# Side-chain replacements in a nanobody against the SWI3D SWIRM domain

The target was the SWIRM domain of the SWI/SNF complex subunit SWI3D from Arabidopsis thaliana.

Target sequence: HVVPNHCGWFSWEKIHPLEERSLPSFFNGKLEGRTSEVYREIRNWIMGKFHSNPNIQIELKDLTELEVGDSEAKQEVMEFLDYWGLINFHPFPPTDTG

Starting nanobody, numbered sequentially along the chain: AVQLQASGGGFVQPGGSLRLSCAASGFTFNLLSMGWFRQAPGKEREFVSAIHLILGTTYYADSVKGRFTISRDNSKNTVYLQMNSLRAEDTATYYCAALGLLDYPTRKRKTYWGQGTQVTVSS

Structure prediction before any mutation:
Amino acid sequence: HVVPNHCGWFSWEKIHPLEERSLPSFFNGKLEGRTSEVYREIRNWIMGKFHSNPNIQIELKDLTELEVGDSEAKQEVMEFLDYWGLINFHPFPPTDTG
Amino acid sequence: AVQLQASGGGFVQPGGSLRLSCAASGFTFNLLSMGWFRQAPGKEREFVSAIHLILGTTYYADSVKGRFTISRDNSKNTVYLQMNSLRAEDTATYYCAALGLLDYPTRKRKTYWGQGTQVTVSS
Repeated sequence: HVVPNHCGWFSWEKIHPLEERSLPSFFNGKLEGRTSEVYREIRNWIMGKFHSNPNIQIELKDLTELEVGDSEAKQEVMEFLDYWGLINFHPFPPTDTG
Repeated sequence: AVQLQASGGGFVQPGGSLRLSCAASGFTFNLLSMGWFRQAPGKEREFVSAIHLILGTTYYADSVKGRFTISRDNSKNTVYLQMNSLRAEDTATYYCAALGLLDYPTRKRKTYWGQGTQVTVSS
């Protein structure tokens, strides 16, 4: 398992091999309704929502607005993005004023 | 564990420039961001600048915008803070900091701090 060194790997248009290795259910052809295009659509929707108003955390309940993907698929993508700090990111803890 | 080594501090006249470096070592592939804080005597530590290591987005405190530039070396785990047009108010101990990826069991991110490097801006 190779993790990219400090290079910016995120792309709105492309899927990096790290994403494929982290979320194999979208890329292994085994689950109907889970494809690379479905992954990218879910990913980009969540990314777009957070980055349009970064002061608001994305929560699982917010994903019900998205009509693509089953609920488990949406949760998997959200948790992946959260893990990598692509959403719900603050550069460092703000002061105690939220 | 991640270790941060800050360097490049020093004494400079107002209007001068300094470049701080922060080298990260250890399990650095799990880092989300790196950045700089500073603390003057009798004051709280305050945010200066940060860079998102995956997105490349840069962040600056209002007090340093236009004067300070954060960057990273793509071939190293090193970030730099170029400080131009320095003022007496920039005098402080500058700390490099890094934020780790999410720890799954706790759902929290660990902050790593380096040793401070002193910046003194005086005539």

Every structure and binding outcome described here was predicted by computation, and none was measured.

## 1. Mutant L32V

Leu32, in the binder's CDR1 loop, rested against target Gly85 and Phe89. Replacing it with valine greatly improved the predicted affinity, and this mutant became the baseline, the design on which further replacements were made and judged.

Val32 kept the contact with Phe89 and exchanged Gly85 for target Trp84, while CDR3 gained contacts with target Glu79, Asp82 and Phe92. The shorter hydrophobic side chain probably let the neighbouring loops settle more closely.

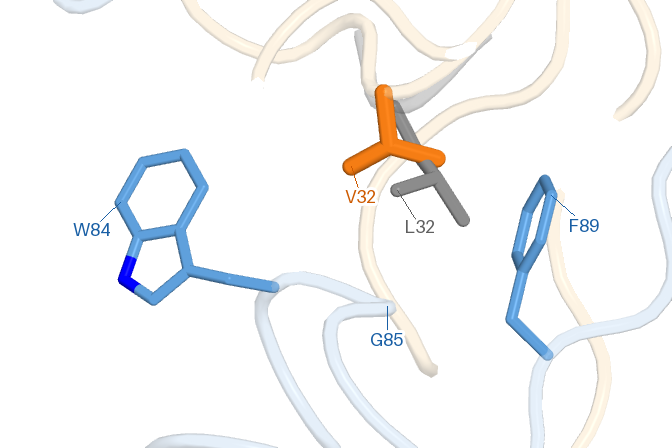
L32V beside target Trp84, Gly85 and Phe89, with the old side chain gray, the new one orange and target residues blue. These views use one predicted model apiece and draw its polar contacts as dashes; the text counts only contacts that most of the models share.

## 2. Mutant S33T

Binder Ser33, in CDR1, lay against target Phe89. With threonine there, the binder was predicted to perform far worse than the baseline, so serine stayed.

Thr33 hydrogen-bonded to the backbone of target Pro91 and touched Pro91 and Phe92, but the binder shifted and its Val32 lost target Phe89. The site may have been too tight for even one extra methyl group.

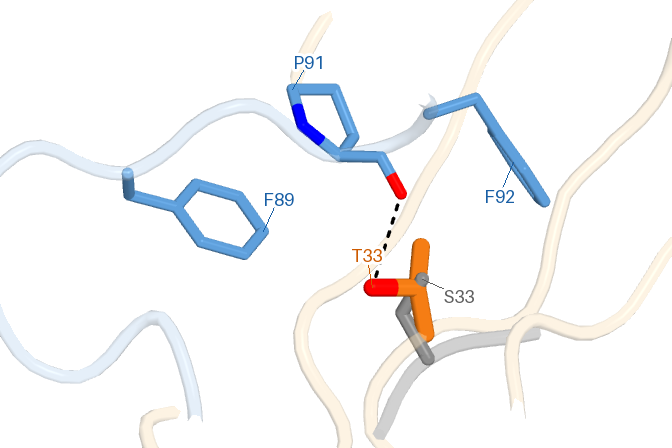
S33T with target Phe89, Pro91 and Phe92.

## 3. Mutant Y59G

This replacement removed the ring of Tyr59, a CDR2 residue that covered target Phe89 and Pro91. Predicted affinity worsened, and tyrosine was retained.

Gly59 only grazed target Phe92, and the binder moved, drawing its Val32 and Ser33 away from Phe89. Aromatic rings pack well against proline and phenylalanine, so the tyrosine likely helped hold the binder in position.

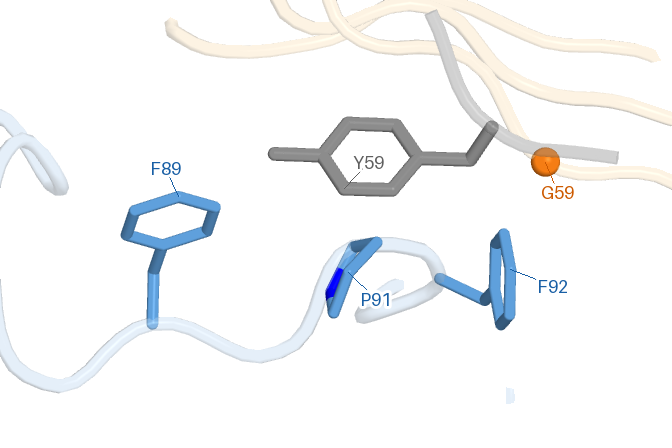
Y59G near target Phe89, Pro91 and Phe92.

## 4. Mutant L99Y

Leu99, in CDR3, touched target Phe89, Pro91 and Phe92. The tyrosine mutant was expected to bind about as strongly as the baseline and was not carried forward.

Tyr99 kept Phe89 and reached target Pro94. Binder Ile54 gained a backbone hydrogen bond with target Gly8, but framework residues Phe37 and Phe47 lost target Phe92. The gains and losses seem to have cancelled.

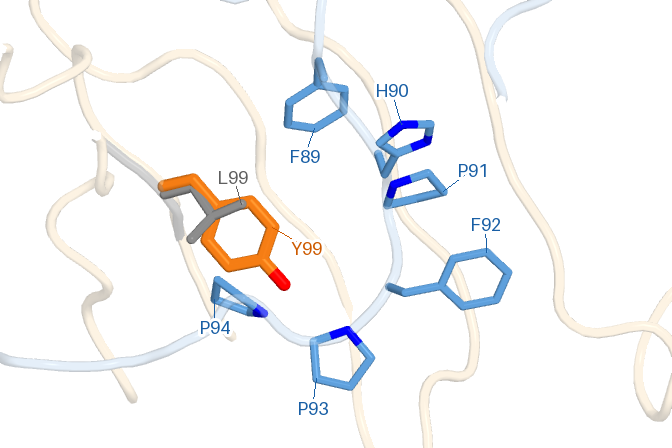
L99Y along the target stretch from Phe89 to Pro94.

## 5. Mutant Y104E

Tyr104 of CDR3 leaned on target Glu79. The binder bearing glutamate there performed like the baseline in the predictions, and the replacement was set aside.

Glu104 touched target Tyr83 in a shifted pose. Charge repulsion may have steered it away from Glu79, but the original ring contact appeared to be dispensable.

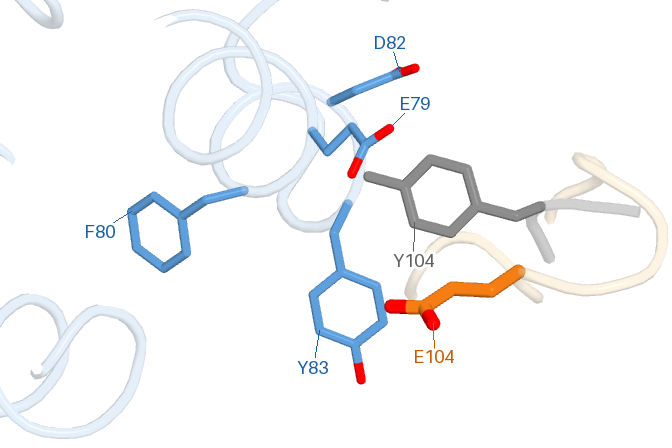
Y104E with target Glu79, Phe80, Asp82 and Tyr83.

## 6. Mutant L99I/L102I

Two CDR3 leucines became isoleucines. Leu99 had touched target Phe89, Pro91 and Phe92, while Leu102 lay on target Asp82 and Tyr83 and shared a backbone hydrogen bond with the latter. Together the replacements left predicted affinity about unchanged, and neither was kept.

The binder shifted, placing Ile99 on target Phe89 and Pro93. Ile102 held both its partners without the hydrogen bond. Similar size and hydrophobicity plausibly explained the tolerance.

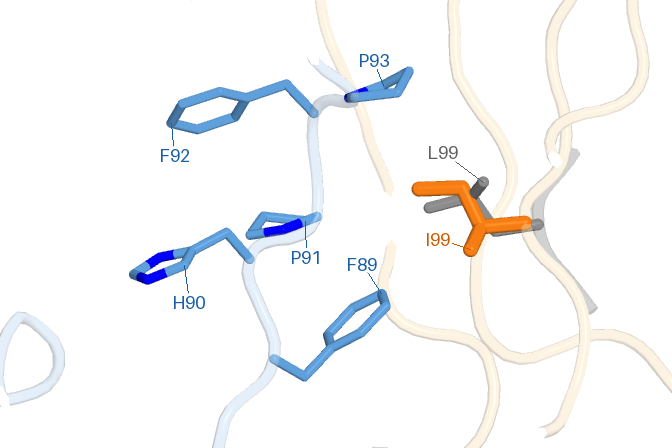
L99I beside the target stretch from Phe89 to Pro93.

## 7. Mutant S33W

Binder Ser33, the small neighbour of target Phe89, was replaced with tryptophan. This form was predicted to fare far worse against the target than the baseline and was dropped.

No reliable binding arrangement emerged, so new contacts could not be assigned. Taken with S33T, the result suggested that position 33 had little room beyond a serine.

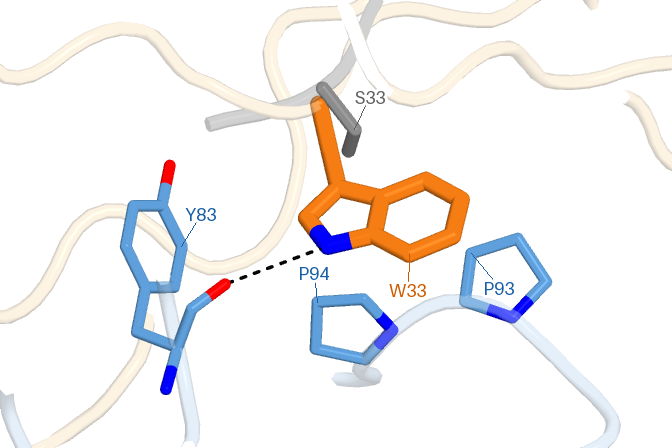
S33W with target Tyr83, Pro93 and Pro94, the old binder laid onto the new pose.

## 8. Mutant N30D/L99E

Asn30 in CDR1 only brushed target His6, whereas Leu99 in CDR3 sat on target Phe89, Pro91 and Phe92. With both made acidic, predicted affinity improved slightly, and the double mutant became the baseline.

Asp30 had no consistent partner. Glu99 still lay against Pro91 and Phe92 and added a hydrogen bond to the Phe92 backbone. Glutamate can pack with its methylene groups while its tip accepts a hydrogen bond, which might explain the gain, although this mutant alone could not separate the two replacements.

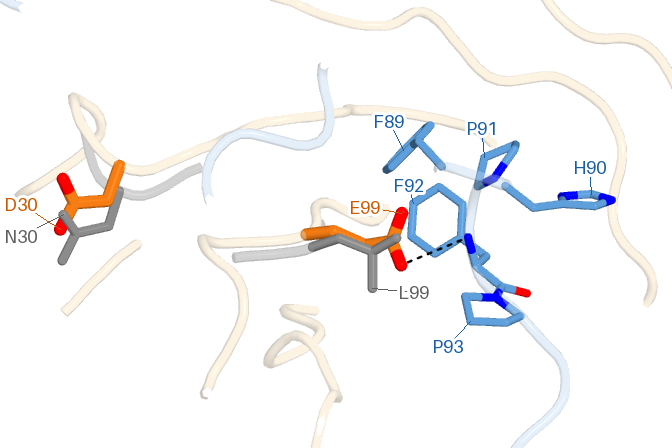
N30D/L99E with the target stretch from Phe89 to Pro93.

## 9. Mutant R107Y

In the baseline, Arg107 of CDR3 formed a salt bridge with target Asp82. The tyrosine mutant was predicted to bind far less strongly, so arginine remained.

Tyr107 lay against target Tyr83, and binder Glu99 lost target Pro91. New hydrogen bonds from binder Asp30 to target His6 did not make up the difference. Losing the positive charge beside an acidic target residue was a likely cause.

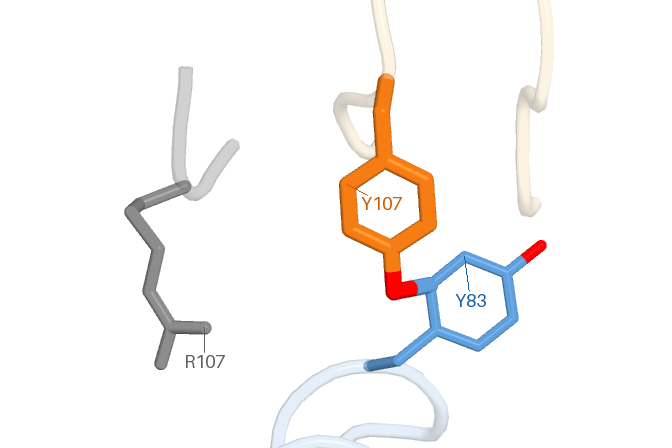
R107Y with target Tyr83, the old binder laid onto the new pose.

## 10. Mutant T57W

Thr57 in CDR2 made no lasting contact with the target. The binder carrying tryptophan there underperformed the baseline in predicted binding and was not pursued.

Trp57 reached target His51, while binder Phe29 left target Trp84 for Val3 and His6. These contacts did not clearly explain the decline, but they showed that reaching an additional target residue need not help.

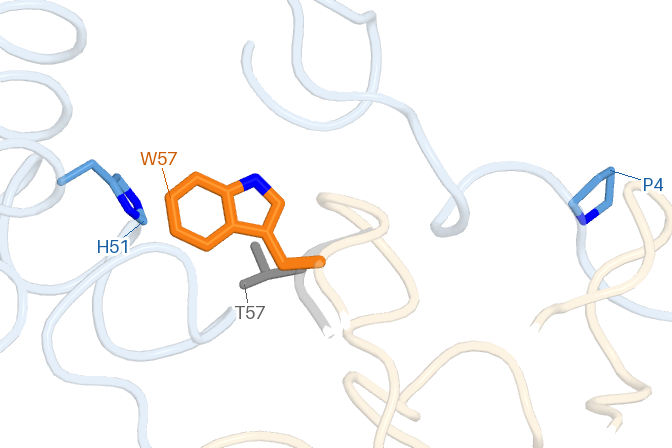
T57W near target Pro4 and His51.

## 11. Mutant F29I

Phe29 in CDR1 touched target Leu18 and Trp84. Introducing isoleucine conserved the predicted affinity, and the baseline stayed as it was.

Ile29 lay on target Val3 and His6 instead, suggesting an adaptable part of the interface. The salt bridge from binder Arg107 to target Asp82 also disappeared, so its loss was perhaps not the whole explanation for R107Y.

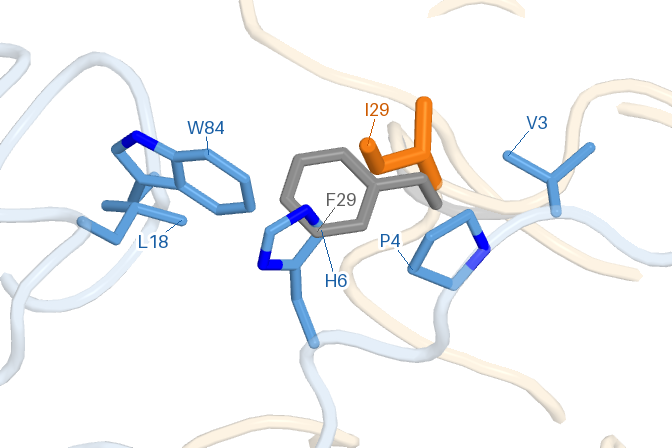
F29I among target Val3, Pro4, His6, Leu18 and Trp84.

## 12. Mutant F29I/R109W

Here F29I was paired with a tryptophan in CDR3. Binder Phe29 had touched target Leu18 and Trp84, and binder Arg109 had hydrogen-bonded to the backbone of target Asp82 and Tyr83 while resting on Phe89. The double mutant was modelled as far worse than the baseline and was discarded.

The binder could not be placed with confidence. Because F29I alone was tolerated, R109W was the probable cause: a rigid indole cannot reproduce the spread of hydrogen bonds that arginine offers to backbone carbonyls.

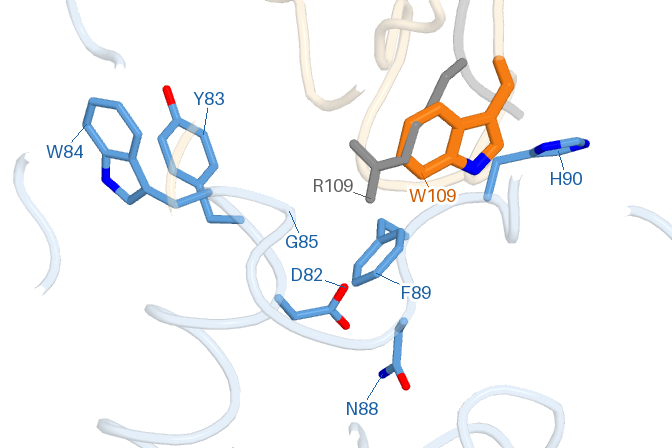
R109W with target residues including Asp82, Tyr83 and Phe89.

## 13. Mutant L101P

Leu101 in CDR3, which contacted target Tyr83 and Trp84, became proline. Predicted affinity rose slightly, making this the new baseline.

Pro101 touched only Tyr83, a contact that binder Tyr104 gave up, and binder His52 gained a hydrogen bond to the backbone of target Trp84. Proline restricts its own backbone and may have steadied the loop, while its smaller reach may have let His52 approach.

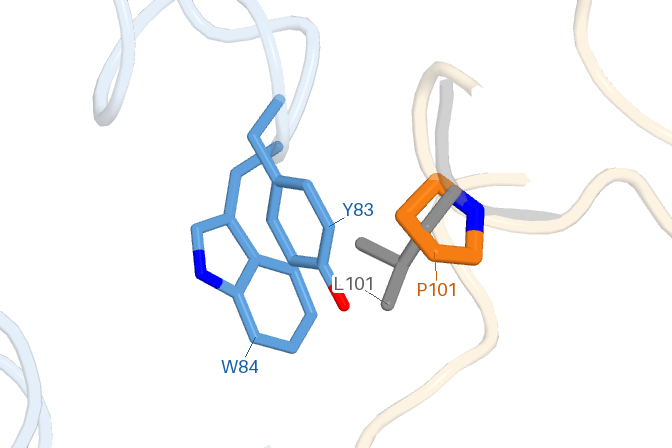
L101P against target Tyr83 and Trp84.

## 14. Mutant L55T

Leu55 in CDR2 met the hydrophobic target residues Phe10 and Leu86. The threonine mutant was computed to bind about as strongly as the baseline and was not adopted.

Thr55 scarcely reached Leu86, but binder Leu31 and Ile54 picked up contacts with target His6. Either these compensated or the leucine's packing had contributed little.

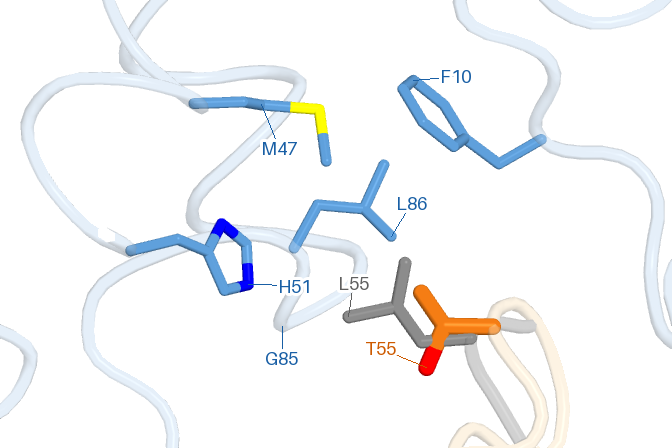
L55T with target Phe10, Met47, His51, Gly85 and Leu86.

## 15. Mutant E99L

Binder Glu99, which lay on target Pro91 and Phe92 and hydrogen-bonded to the Phe92 backbone, was returned to leucine. The resulting binder fell short of the baseline in predicted binding, so glutamate stayed.

Leu99 touched target Phe89 and Phe92 without that bond, and binder His52 lost its bond to target Trp84. Since binder Asp30 was unchanged, this mutant isolated position 99 and supported the idea that glutamate's polar tip was useful.

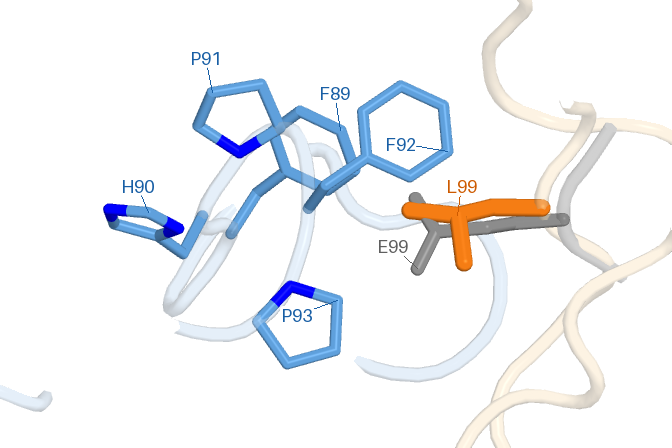
E99L alongside the target stretch from Phe89 to Pro93.

## 16. Mutant A98F

Ala98 in CDR3 made only glancing contact with target Phe92. Introducing phenylalanine left the expected affinity much the same, and alanine was retained.

Despite its size, Phe98 also merely skimmed Phe92. The side chain probably pointed away from the target, where added bulk offered little.

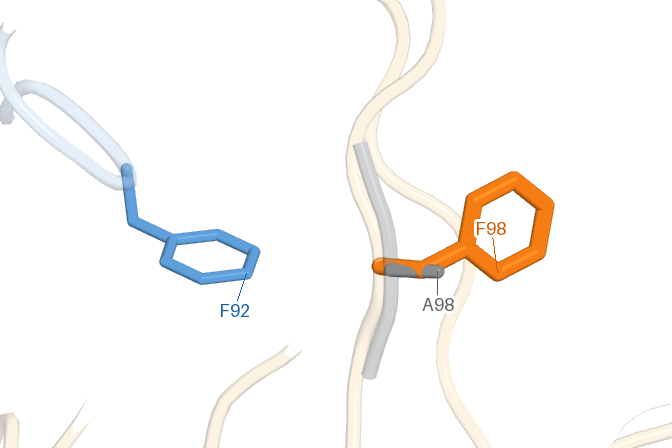
A98F near target Phe92.

## 17. Mutant L102K

Leu102 in CDR3 lay against target Asp82 and Tyr83, with a backbone hydrogen bond to Tyr83. The lysine form was predicted to perform on a par with the baseline and was not taken forward.

Lys102 formed a salt bridge with Asp82 and kept the backbone bond, but no longer packed against Tyr83. Charged groups must shed water to pair, which may have offset the gain.

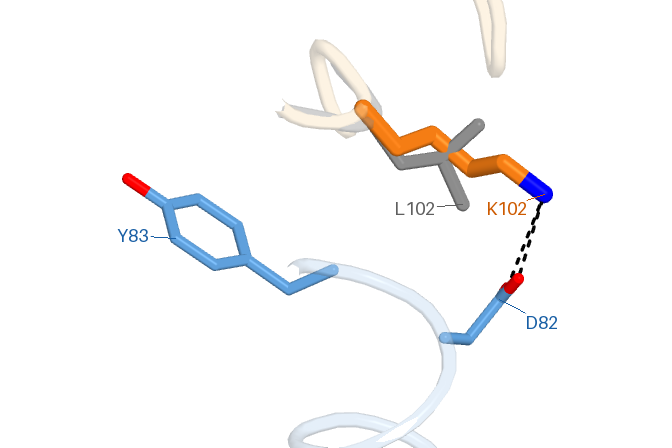
L102K with target Asp82 and Tyr83.

## 18. Mutant V32L

Binder Val32, seated on target Trp84 and Phe89, was changed back to leucine. Predicted affinity worsened greatly, and valine was kept.

Leu32 touched both residues and also target Gly85. Elsewhere, however, binder Ser33 lost target Phe89, binder Phe47 lost target Phe92, and binder His52 lost its bond to target Trp84. In agreement with the first mutant, the longer side chain seemed to prop the surfaces apart.

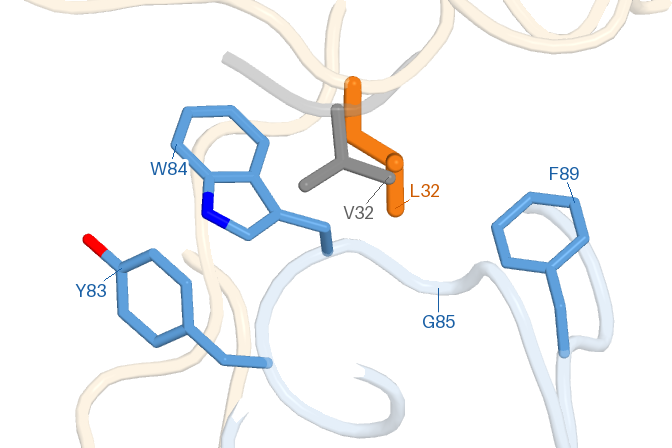
V32L beside target Tyr83, Trp84, Gly85 and Phe89.

## 19. Mutant L53E/E99Y

Leu53 in CDR2 touched target Cys7 and shared a backbone hydrogen bond with Gly8, while binder Glu99 engaged target Pro91 and Phe92. With glutamate at 53 and tyrosine at 99, the mutant was predicted to bind far less strongly than the baseline and was rejected.

No trustworthy pose was found. Burying a charge near Cys7 and losing the Glu99 hydrogen bond could both have contributed. Tyrosine had earlier matched leucine at 99, but leucine had since proved less favorable than glutamate, so neither replacement could take sole blame.

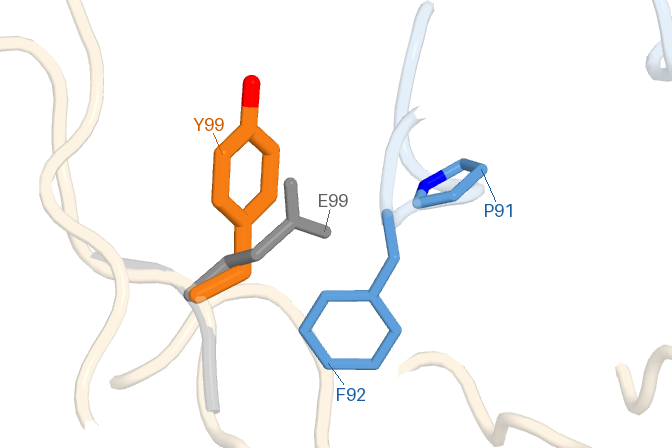
E99Y with target Pro91 and Phe92, the old binder laid onto the new pose.

## The best design and what the target wanted

The best design was mutant 13, carrying N30D/L32V/L99E/L101P. It was predicted to bind far better than the starting nanobody, with moderate confidence in the modelled interface.

Final sequence: AVQLQASGGGFVQPGGSLRLSCAASGFTFDLVSMGWFRQAPGKEREFVSAIHLILGTTYYADSVKGRFTISRDNSKNTVYLQMNSLRAEDTATYYCAAEGPLDYPTRKRKTYWGQGTQVTVSS

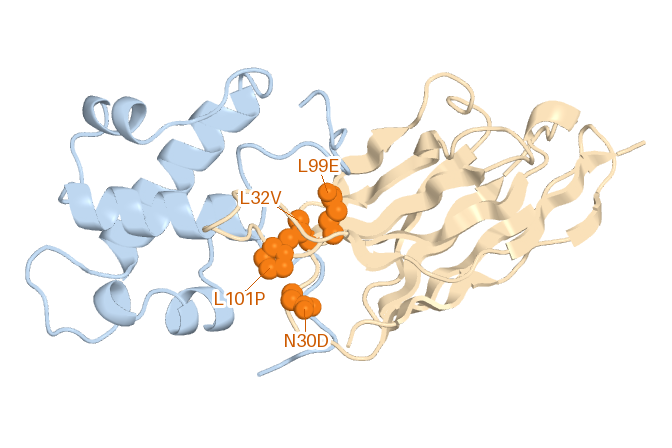
The final complex, with the target pale blue, the binder pale orange and the side chains that differ from the start as orange spheres.

The predictions favored a close fit around target Phe89, Pro91 and Phe92. On the binder, that meant a compact valine at 32, a small serine at 33, an aromatic ring at 59 rather than glycine, and a glutamate at 99 able to bond to the target backbone. Framework Phe37 and Phe47 also lined this patch, though neither was varied.

Along target Asp82 to Gly85, the predictions favored binder arginines at 107 and 109 and, slightly, proline at 101. Binder His52 bonded to the backbone here, while binder Leu53 and Ile54 paired with the backbone of target Gly8, but none of these three was tested alone. Binder positions 29, 55, 98, 102 and 104 accepted the replacements tried without predicted benefit.

The predictions argued against enlarging binder residues 32 or 33, placing tryptophan at 57, exchanging either arginine for an aromatic residue, or combining L53E with E99Y. Overall, they favored side chains that let the surrounding interface stay seated over those that simply reached more of the target.